How does a binder grip a surface where greasy side chains, charged groups and a strand's polar backbone lie side by side? This site on the DNA repair protein RecR, from Pseudomonadota, poses that problem: a partner has to cover nonpolar patches while replacing the hydrogen bonds that polar groups would otherwise make with water. The binder here is a nanobody. All structures and effects below are computed predictions, and none has been checked by experiment.

Target sequence: MRDLLDVKRDPATLCVVEAPVDVMAIEQSASFRGHYYVLMGHLSPIDGIGPEQLGLDALCERFDAGEINEVILATNPTVEGEATAYYISERARSAEITVSRIAHGVPLGGELEYTDANTLAHALSGRTVMRE

Starting nanobody: EVQLVESGGGLVQAGGSLRLSCAASGFTVSGYFFYWYRQAPGKEREWVAAIDDENTTYYADSVKGRFTISRDNSKNTVYLQMNSLKPEDTAVYYCNVLLRLEEGLYPSYWGQGTQVTVSS

A model of the two together, with the target as the first chain:
């Protein structure tokens, strides 16, 4: 596995995104060196998408396994993306994981795949630890 | 065990064509997200094309209409057909895959790259 990688990956840092296109955008910046967790969606009460439908139980089991030091919540800056980030942050903090949210530079209501690589790199490097 | 090997790069005159190959081993290419990126010397890495798990294709504006990404399951290979090449297409081209290891967990794997040089 490591023989073909041109960037070492830190398995203790997990970046949570809503869709595979978000991974594409972040990988373009070459600034992130952790692993991805792809939700394939977001929490949406209107669409009936709760934590179980989004598979968050599996994510929380990974939190409880004790091998993750930091979770970066890179869901979209939308009402649904913020709600999803909040839910995950509560579970990760219960497992004593450092939780960060991508920085303010990403436009509210925008999707990550439409944000240029420099803006995403800046948002990742300037991420804010979520405290509570 | 998981490997991606790019090939097909080379020197070509402006207006020419090349087909890049991304040969996969250790997994089958069907049903995964593949991406082509490129990086010119001194420049940031740039996304070029993508093919999703349902074979829908996506392209950067700079290559739309000139480049085509495709998947051949029988050869376990993803291709990038590059037509009407320009000097600004000169770069190392990289293949990237998102595998599905477990629910939610999508590890990203890269090939070593293949050089494309377009002379004017």
């Amino acid at each position: 596995m490591r023989d073909l990688l041109d960037v070492k990956r830190d398995p203790a840092t997990l970046c949570v995104v809503e869709a595979p296109v978000d991974v594409m955008a972040i990988e373009q910046s070459a600034s992130f060196r952790g692993h991805y967790y792809v939700l394939m969606g977001h929490l949406s009460p209107i669409d009936g998408i709760g934590p179980e439908q989004l598979g968050l139980d599996a994510l929380c089991e990974r939190f409880d396994a004790g091998e993750i030091n930091e979770v970066i919540l890179a869901t979209n800056p939308t009402v649904e993306g913020e709600a999803t980030a909040y839910y995950i942050s509560e579970r990760a903090r219960s497992a004593e994981i450092t939780v960060s949210r991508i920085a303010h530079g990403v436009p509210l209501g925008g999707e990550l795949e439409y944000t240029d690589a420099n803006t995403l790199a800046h948002a990742l490097s300037g991420r804010t630890v979520m405290r509570e | 065990e998981v490997q991606l090997v790019e090939s097909g790069g080379g020197l070509v005159q402006a207006g020419g064509s090349l087909r890049l190959s991304c040969a996969a081993s250790g997994f089958t290419v069907s049903g995964y997200f593949f991406y082509w990126y490129r990086q010119a010397p001194g420049k940031e890495r740039e996304w070029v094309a993508a093919i999703d798990d349902e074979n829908t294709t996506y392209y950067a504006d700079s290559v739309k209409g000139r480049f085509t990404i495709s998947r051949d399951n029988s050869k376990n290979t993803v291709y990038l057909q590059m037509n009407s090449l320009k000097p600004e297409d000169t770069a190392v081209y990289y293949c990237n895959v998102l595998l599905r290891l477990e629910e939610g967990l999508y590890p990203s794997y890269w090939g070593q790259g293949t050089q494309v040089t377009v002379s004017s």

Residues are numbered sequentially along each chain, with no antibody scheme. Each mutant is made from, and compared with, the current lead, which at first is the starting nanobody.

## Position 109

What does Y109P do near the end of the binder's CDR3 loop?

It is expected to hurt badly. Tyr109 only grazes target Met1, yet with proline the nanobody has no reliable predicted placement. So faint a contact cannot explain this; proline may instead distort the backbone between binder Ser108 and Trp110, which both hydrogen-bond to target Glu27.

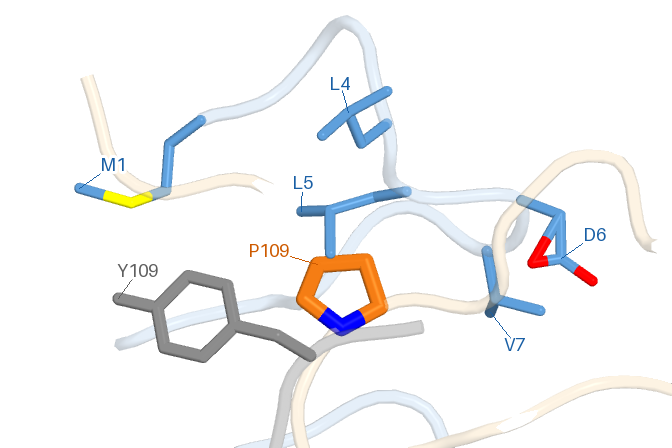
Y109P is overlaid on the lead's pose near target Met1 and Leu5, with the old side chain gray, the new one orange and target residues blue. Dashes in these pictures mark polar contacts in a single prediction; the description keeps to bonds found in a majority of the models.

## Positions 98 and 103

How does L98E + E103F fare in CDR3?

The pair is computed to be highly unfavorable. In the current lead, Leu98 rests against target Pro20 and Val23, while Glu103 touches target Ala58 and bonds through its backbone to target Tyr37. No convincing complex emerges for the mutant. A charge facing that nonpolar helix patch is plausibly costly, but either mutation could be responsible.

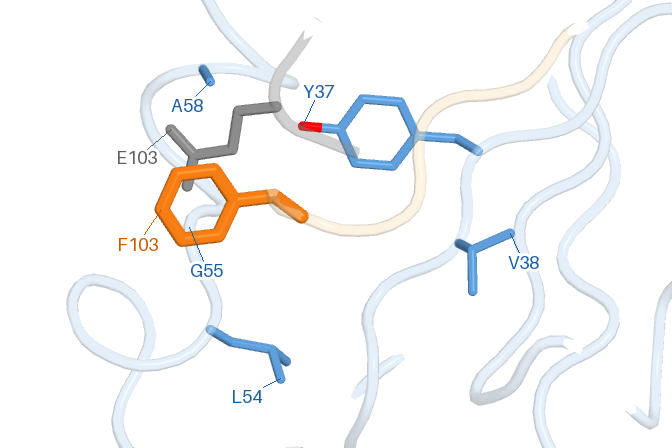
E103F is overlaid on the lead's pose beside target Tyr37, Leu54 and Ala58.

## Positions 108 and 109

What follows from S108N + Y109R?

These CDR3 mutations are predicted to be very damaging. They replace the serine that hydrogen-bonds to target Glu27 and the tyrosine that brushes target Met1. Asparagine may not reproduce the small hydroxyl's geometry, although the mutant's position is too uncertain to reveal new contacts.

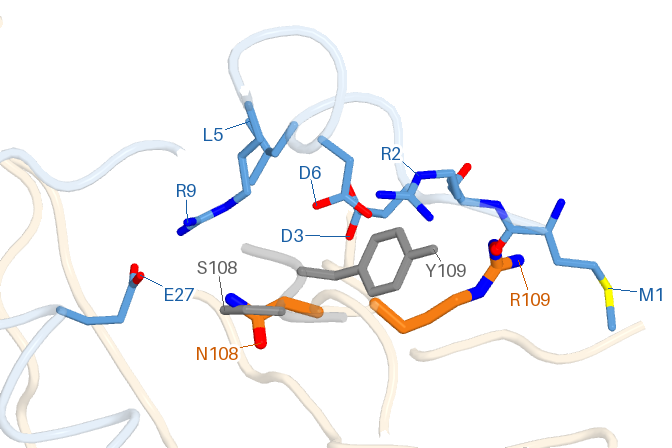
S108N + Y109R appears with target Met1, Arg9 and Glu27.

## Positions 33 and 96

What happens with F33P + N96T?

This mutant is expected to reduce affinity sharply, and no dependable binding arrangement is found. Phe33 in CDR1 lies against target Pro20, whereas Asn96 in CDR3 has no lasting target contact. Losing the ring or constraining CDR1 with proline could explain the result, but threonine's share is unknown.

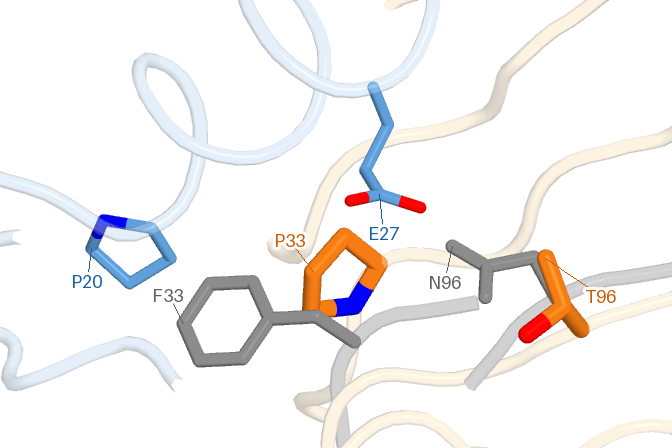
F33P + N96T is shown with target Pro20 and Glu27.

## Positions 106 and 108

How does CDR3 respond to Y106M + S108K?

The combination is predicted to be severely harmful. Binder Tyr106 pairs its backbone with that of target Tyr36 and leans on target Val38, and binder Ser108 bonds to target Glu27. In principle methionine could keep the pairing and lysine could attract the glutamate, but the mutant cannot be placed with confidence. Side-chain shape may matter more here than simple charge matching.

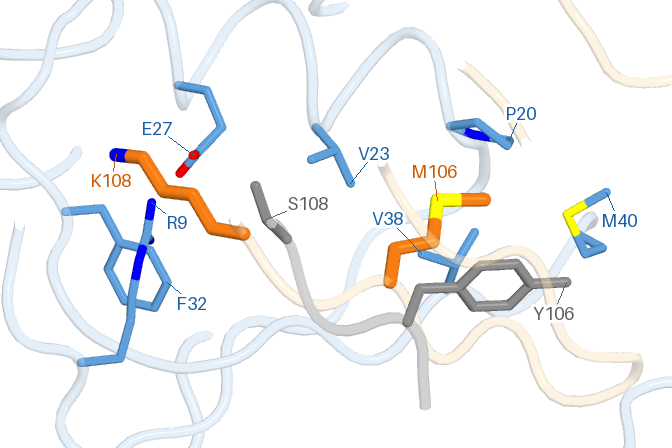
Y106M + S108K is overlaid on the lead's pose near target Arg9, Glu27, Val38 and Met40.

## Positions 98 and 103 again

What about two aromatic rings, L98F + E103Y?

Together they are expected to hurt greatly, leaving no credible model of the complex. Phenylalanine keeps binder position 98 nonpolar but may fit target Pro20 and Val23 less well than leucine. However, the binder also loses Glu103, beside target Tyr37 and Ala58, so the cause is unresolved.

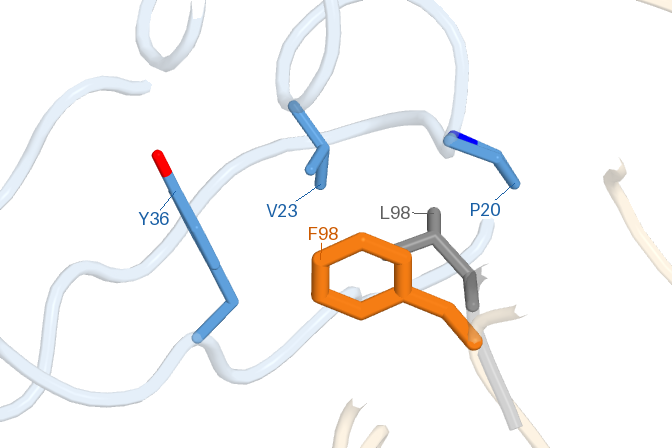
L98F is shown with target Pro20, Val23 and Tyr36.

## Positions 104 and 105

What comes of G104Y + L105Y in the middle of CDR3?

The result is computed to be strongly unfavorable. Binder Gly104 makes a backbone-to-backbone hydrogen bond with target Val38, and Leu105 skims target Leu14, Tyr36, Tyr37 and Arg62. Adjacent tyrosines might disturb the loop's approach to this strand, but there is no trustworthy placement to confirm that.

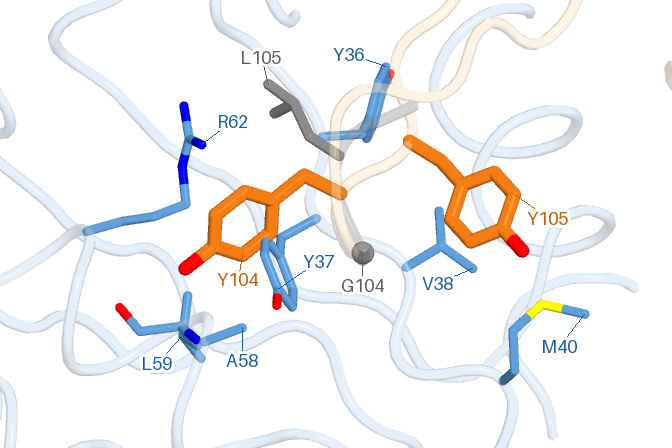
G104Y + L105Y is overlaid on the lead's pose beside target Tyr37, Val38, Leu59 and Arg62.

## Position 103

What does E103N do alone?

It is predicted to be highly damaging, and the binding geometry becomes uncertain. Binder Glu103 touches target Ala58 and bonds to target Tyr37 through backbone atoms that asparagine also has, so the contacts do not explain so large an effect. The result does caution against blaming position 98 alone for the earlier pairs.

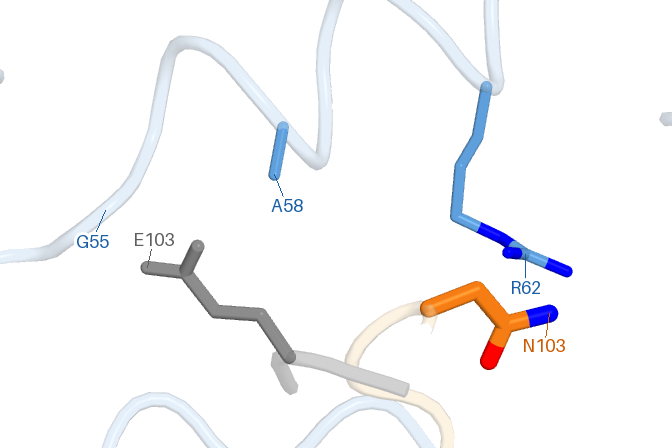
E103N is overlaid on the lead's pose near target Gly55, Ala58 and Arg62.

## Positions 35 and 102

Where does Y35Q + E102I leave the design?

It is expected to reduce affinity greatly. Tyr35 in CDR1 covers target Met24 and hydrogen-bonds to the backbone of target Pro20, while Glu102 in CDR3 forms a salt bridge with target Arg62. Glutamine lacks the ring and isoleucine the charge, and either loss might be why no clear bound arrangement appears.

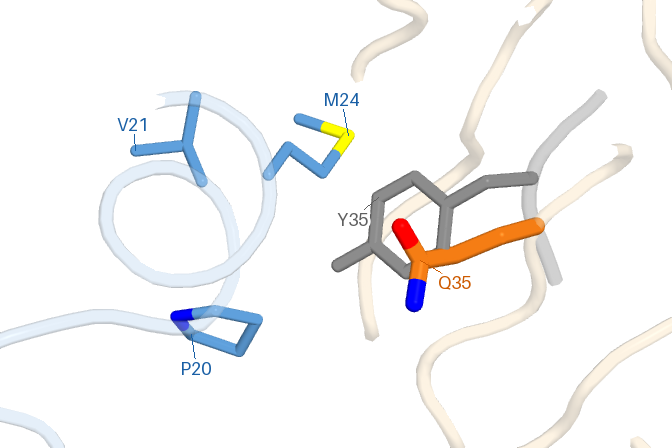
Y35Q appears with target Pro20, Val21 and Met24.

## Position 35

And Y35S by itself?

This mutation is predicted to be very harmful, with no reliable placement on RecR. Serine keeps a hydroxyl, but is probably too short to reach the backbone of target Pro20 or to cover target Met24. The starting nanobody remains the current lead.

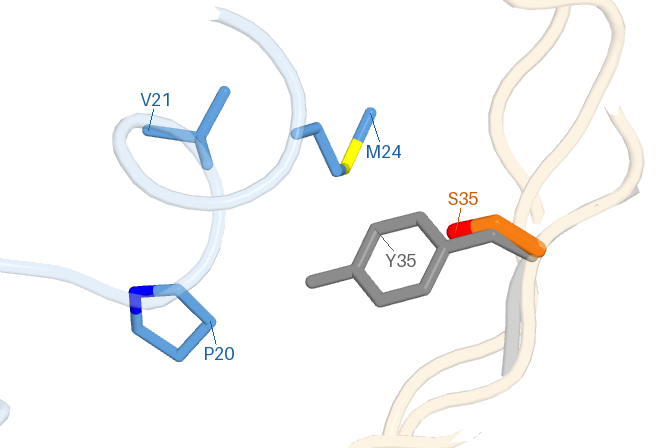
Y35S is shown with target Pro20, Val21 and Met24.

## Position 33

What is the effect of F33Y in CDR1?

It is expected to help, and the mutant becomes the current lead. Tyrosine sits against target Pro20 just as phenylalanine does, preserving the generally favorable pairing of an aromatic face with a proline ring. The added hydroxyl has no evident target partner, so the contacts leave the gain unexplained.

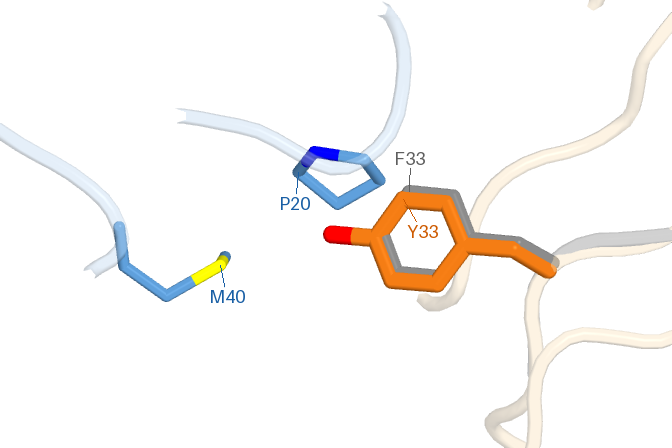
F33Y is shown beside target Pro20 and Met40.

## Positions 104 and 107

What does G104N + P107T do to CDR3?

The pair is predicted to be highly advantageous, and both mutations are carried forward. Asn104 keeps glycine's backbone pairing with target Val38, adds a side-chain hydrogen bond to that residue's backbone, and nestles against target Tyr37. Thr107 lightly touches target Arg9 and His35, where proline has no steady contact.

Nearby, binder Leu101 now meets target His35, Tyr106 reaches target Met40, and the Ser108 backbone bonds to target Arg9. In exchange, binder Glu103 loses its contacts and framework Arg45 loses a hydrogen bond to the backbone of target Glu27. The loop seems to settle more closely along the strand, though neither mutation can be credited alone.

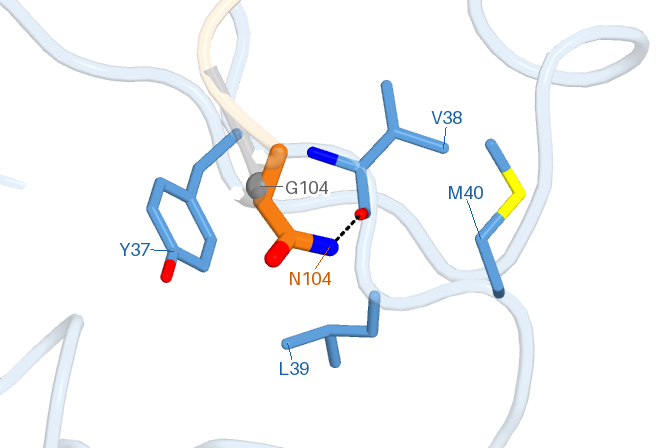
G104N appears with target Tyr37, Val38, Leu39 and Met40.

## Positions 32 and 105

How does Y32E + L105F compare?

It is computed to be favorable, and both mutations join the current lead. Where leucine only skims the surface, Phe105 in CDR3 presses against target Leu14, Tyr37, Leu59 and Arg62. Binder Thr107 gains a hydrogen bond to target His35, while binder Tyr35 loses its bond to the backbone of target Pro20. Position 32 in CDR1 has no steady contact before or after. Fuller coverage of a largely nonpolar patch is thus the likelier explanation, but Glu32 may contribute.

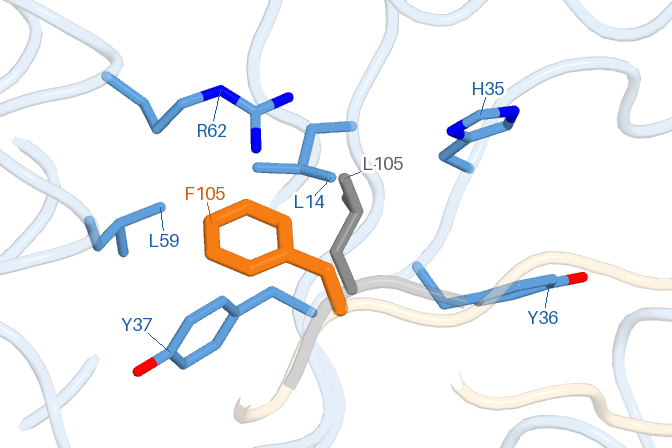
L105F is shown among target Leu14, Tyr37, Leu59 and Arg62.

## Positions 33 and 108

What results from Y33H + S108D?

The mutant is expected to hurt severely. Binder His33 still rests on target Pro20. Asp108, however, loses serine's hydrogen bond to target Glu27 and the backbone bond to target Arg9, and puts a negative charge against that same glutamate. Repulsion is a likely cause, although histidine may carry its own cost.

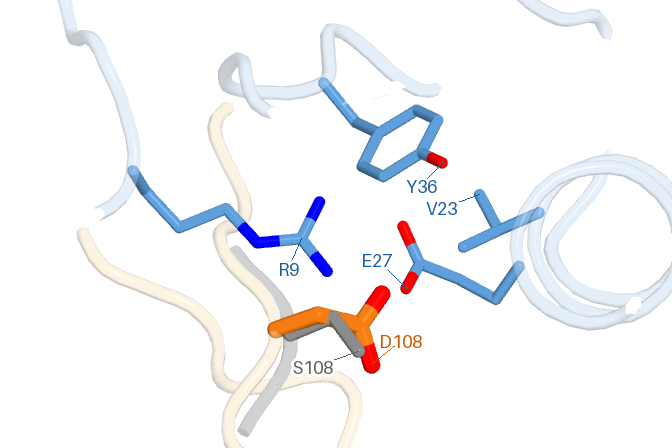
S108D appears with target Arg9, Val23, Glu27 and Tyr36.

## Position 105

How does the loop take F105P?

Proline here is computed to be strongly unfavorable. It keeps contact with target Arg62 but gives up target Leu14, Tyr37 and Leu59. Its binder neighbors suffer too: Asn104 loses its backbone pairing with target Val38, Tyr106 leaves target Met40, and Thr107 no longer bonds to target His35. This suggests that the mutation bends the loop out of place as well as uncovering the patch.

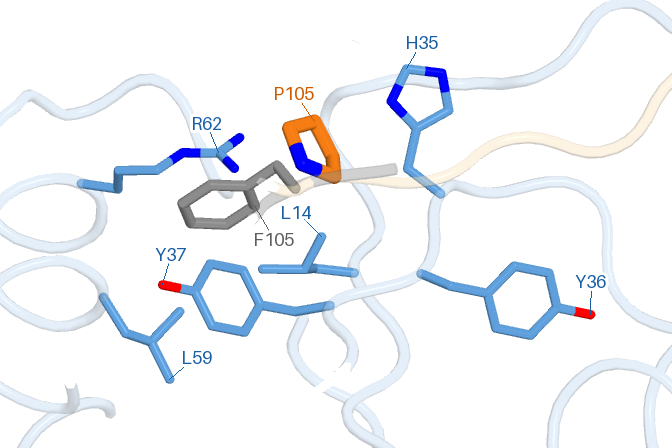
F105P is shown with target Leu14, Tyr37, Leu59 and Arg62.

## Position 100

What does R100Q change?

It is predicted to be tolerated, with essentially no difference, and the current lead keeps Arg100. Neither arginine nor glutamine makes a lasting target contact from this CDR3 position, which probably explains why removing the charge matters so little.

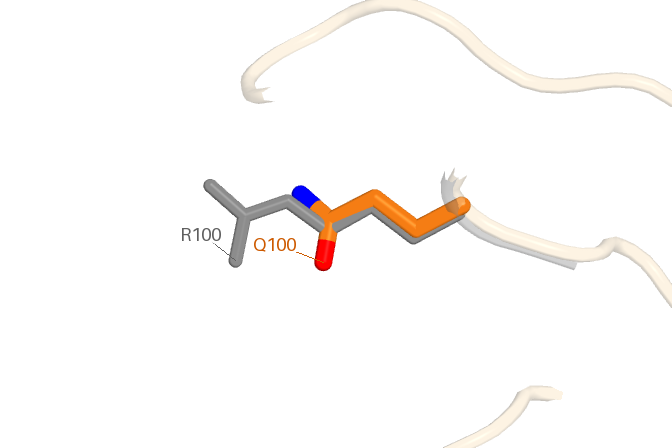
R100Q is shown with no target residue close enough to draw.

## Positions 103 and 105

How does E103W + F105E turn out?

It is expected to reduce affinity and is not kept. Binder Trp103 gains contact with target Ala58 and Arg62, where the lead's Glu103 has no steady partner. Glu105 touches target Leu14, hydrogen-bonds to target His35 and forms a salt bridge with target Arg62, but lacks the ring's contacts with target Tyr37 and Leu59. Meanwhile, binder Glu102 loses its bridge to that arginine, and Thr107 its bond to that histidine. The new polar bonds apparently just replace existing ones, at the expense of nonpolar packing.

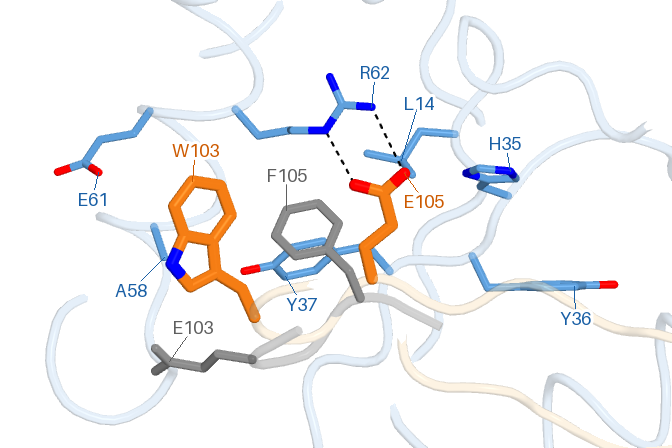
E103W + F105E appears with target Leu14, His35, Tyr37, Ala58 and Arg62.

## Positions 105 and 107

What does F105S + T107I bring?

This pair is predicted to be harmful, so the current lead stands. Ser105 trades the ring's broad packing for a hydrogen bond to target Arg62, whose salt bridge with binder Glu102 disappears. Ile107 lies against target Arg9 and His35 but cannot make threonine's hydrogen bond to the histidine. Both exchanges plausibly contribute.

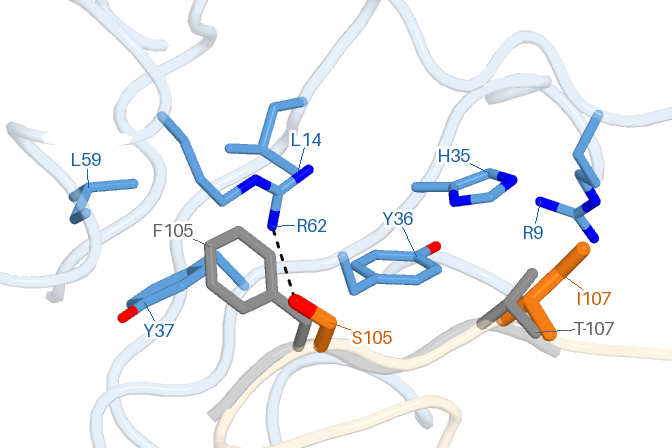
F105S + T107I is shown with target Arg9, Leu14, His35, Leu59 and Arg62.

## What RecR wants from a binder

The best design overall carries Y32E + F33Y + G104N + L105F + P107T, a combination computed to be far more favorable than the start, with a confidently modelled interface.

Final nanobody: EVQLVESGGGLVQAGGSLRLSCAASGFTVSGEYFYWYRQAPGKEREWVAAIDDENTTYYADSVKGRFTISRDNSKNTVYLQMNSLKPEDTAVYYCNVLLRLEENFYTSYWGQGTQVTVSS

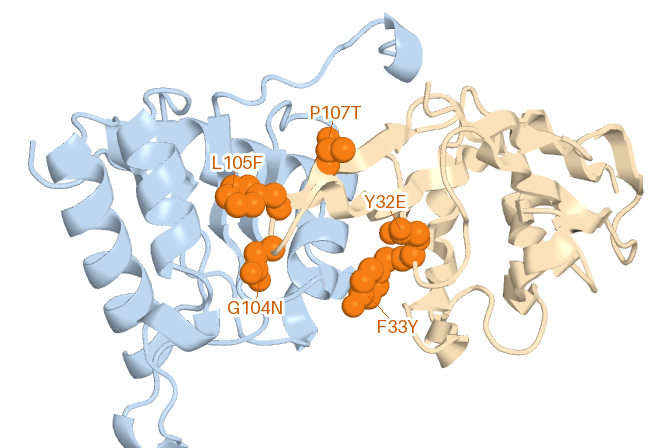
The whole final complex shows the target in pale blue, the binder in pale orange and the side chains that differ from the start as orange spheres.

The predictions favor a CDR3 that runs along the target's strand, with binder Asn104 and Tyr106 pairing backbone to backbone with target Val38 and Tyr36. Between them, a large nonpolar ring, Phe105, covers the patch around target Leu14, Tyr37 and Leu59. Polar partners flank this segment: binder Glu102 for target Arg62, Thr107 for target His35, and the small, neutral Ser108, together with Trp110, for target Glu27.

On the helix bearing target Pro20, Val23 and Met24, they favor aromatic rings at binder positions 33 and 35 and leucine at 98. The framework takes part as well, with binder Tyr37 and Trp47 engaging target Met24 and Gln28, and binder Glu44 bonding to target Asn118.

In the binder, the predictions argue against proline at 105 or 109, serine at 35 and, in the starting loop, asparagine at 103. Less directly, since the evidence comes from paired mutations, they disfavor a small or charged residue at 105, a replacement for Leu98, and a larger or charged side chain at 108, particularly an acid facing target Glu27.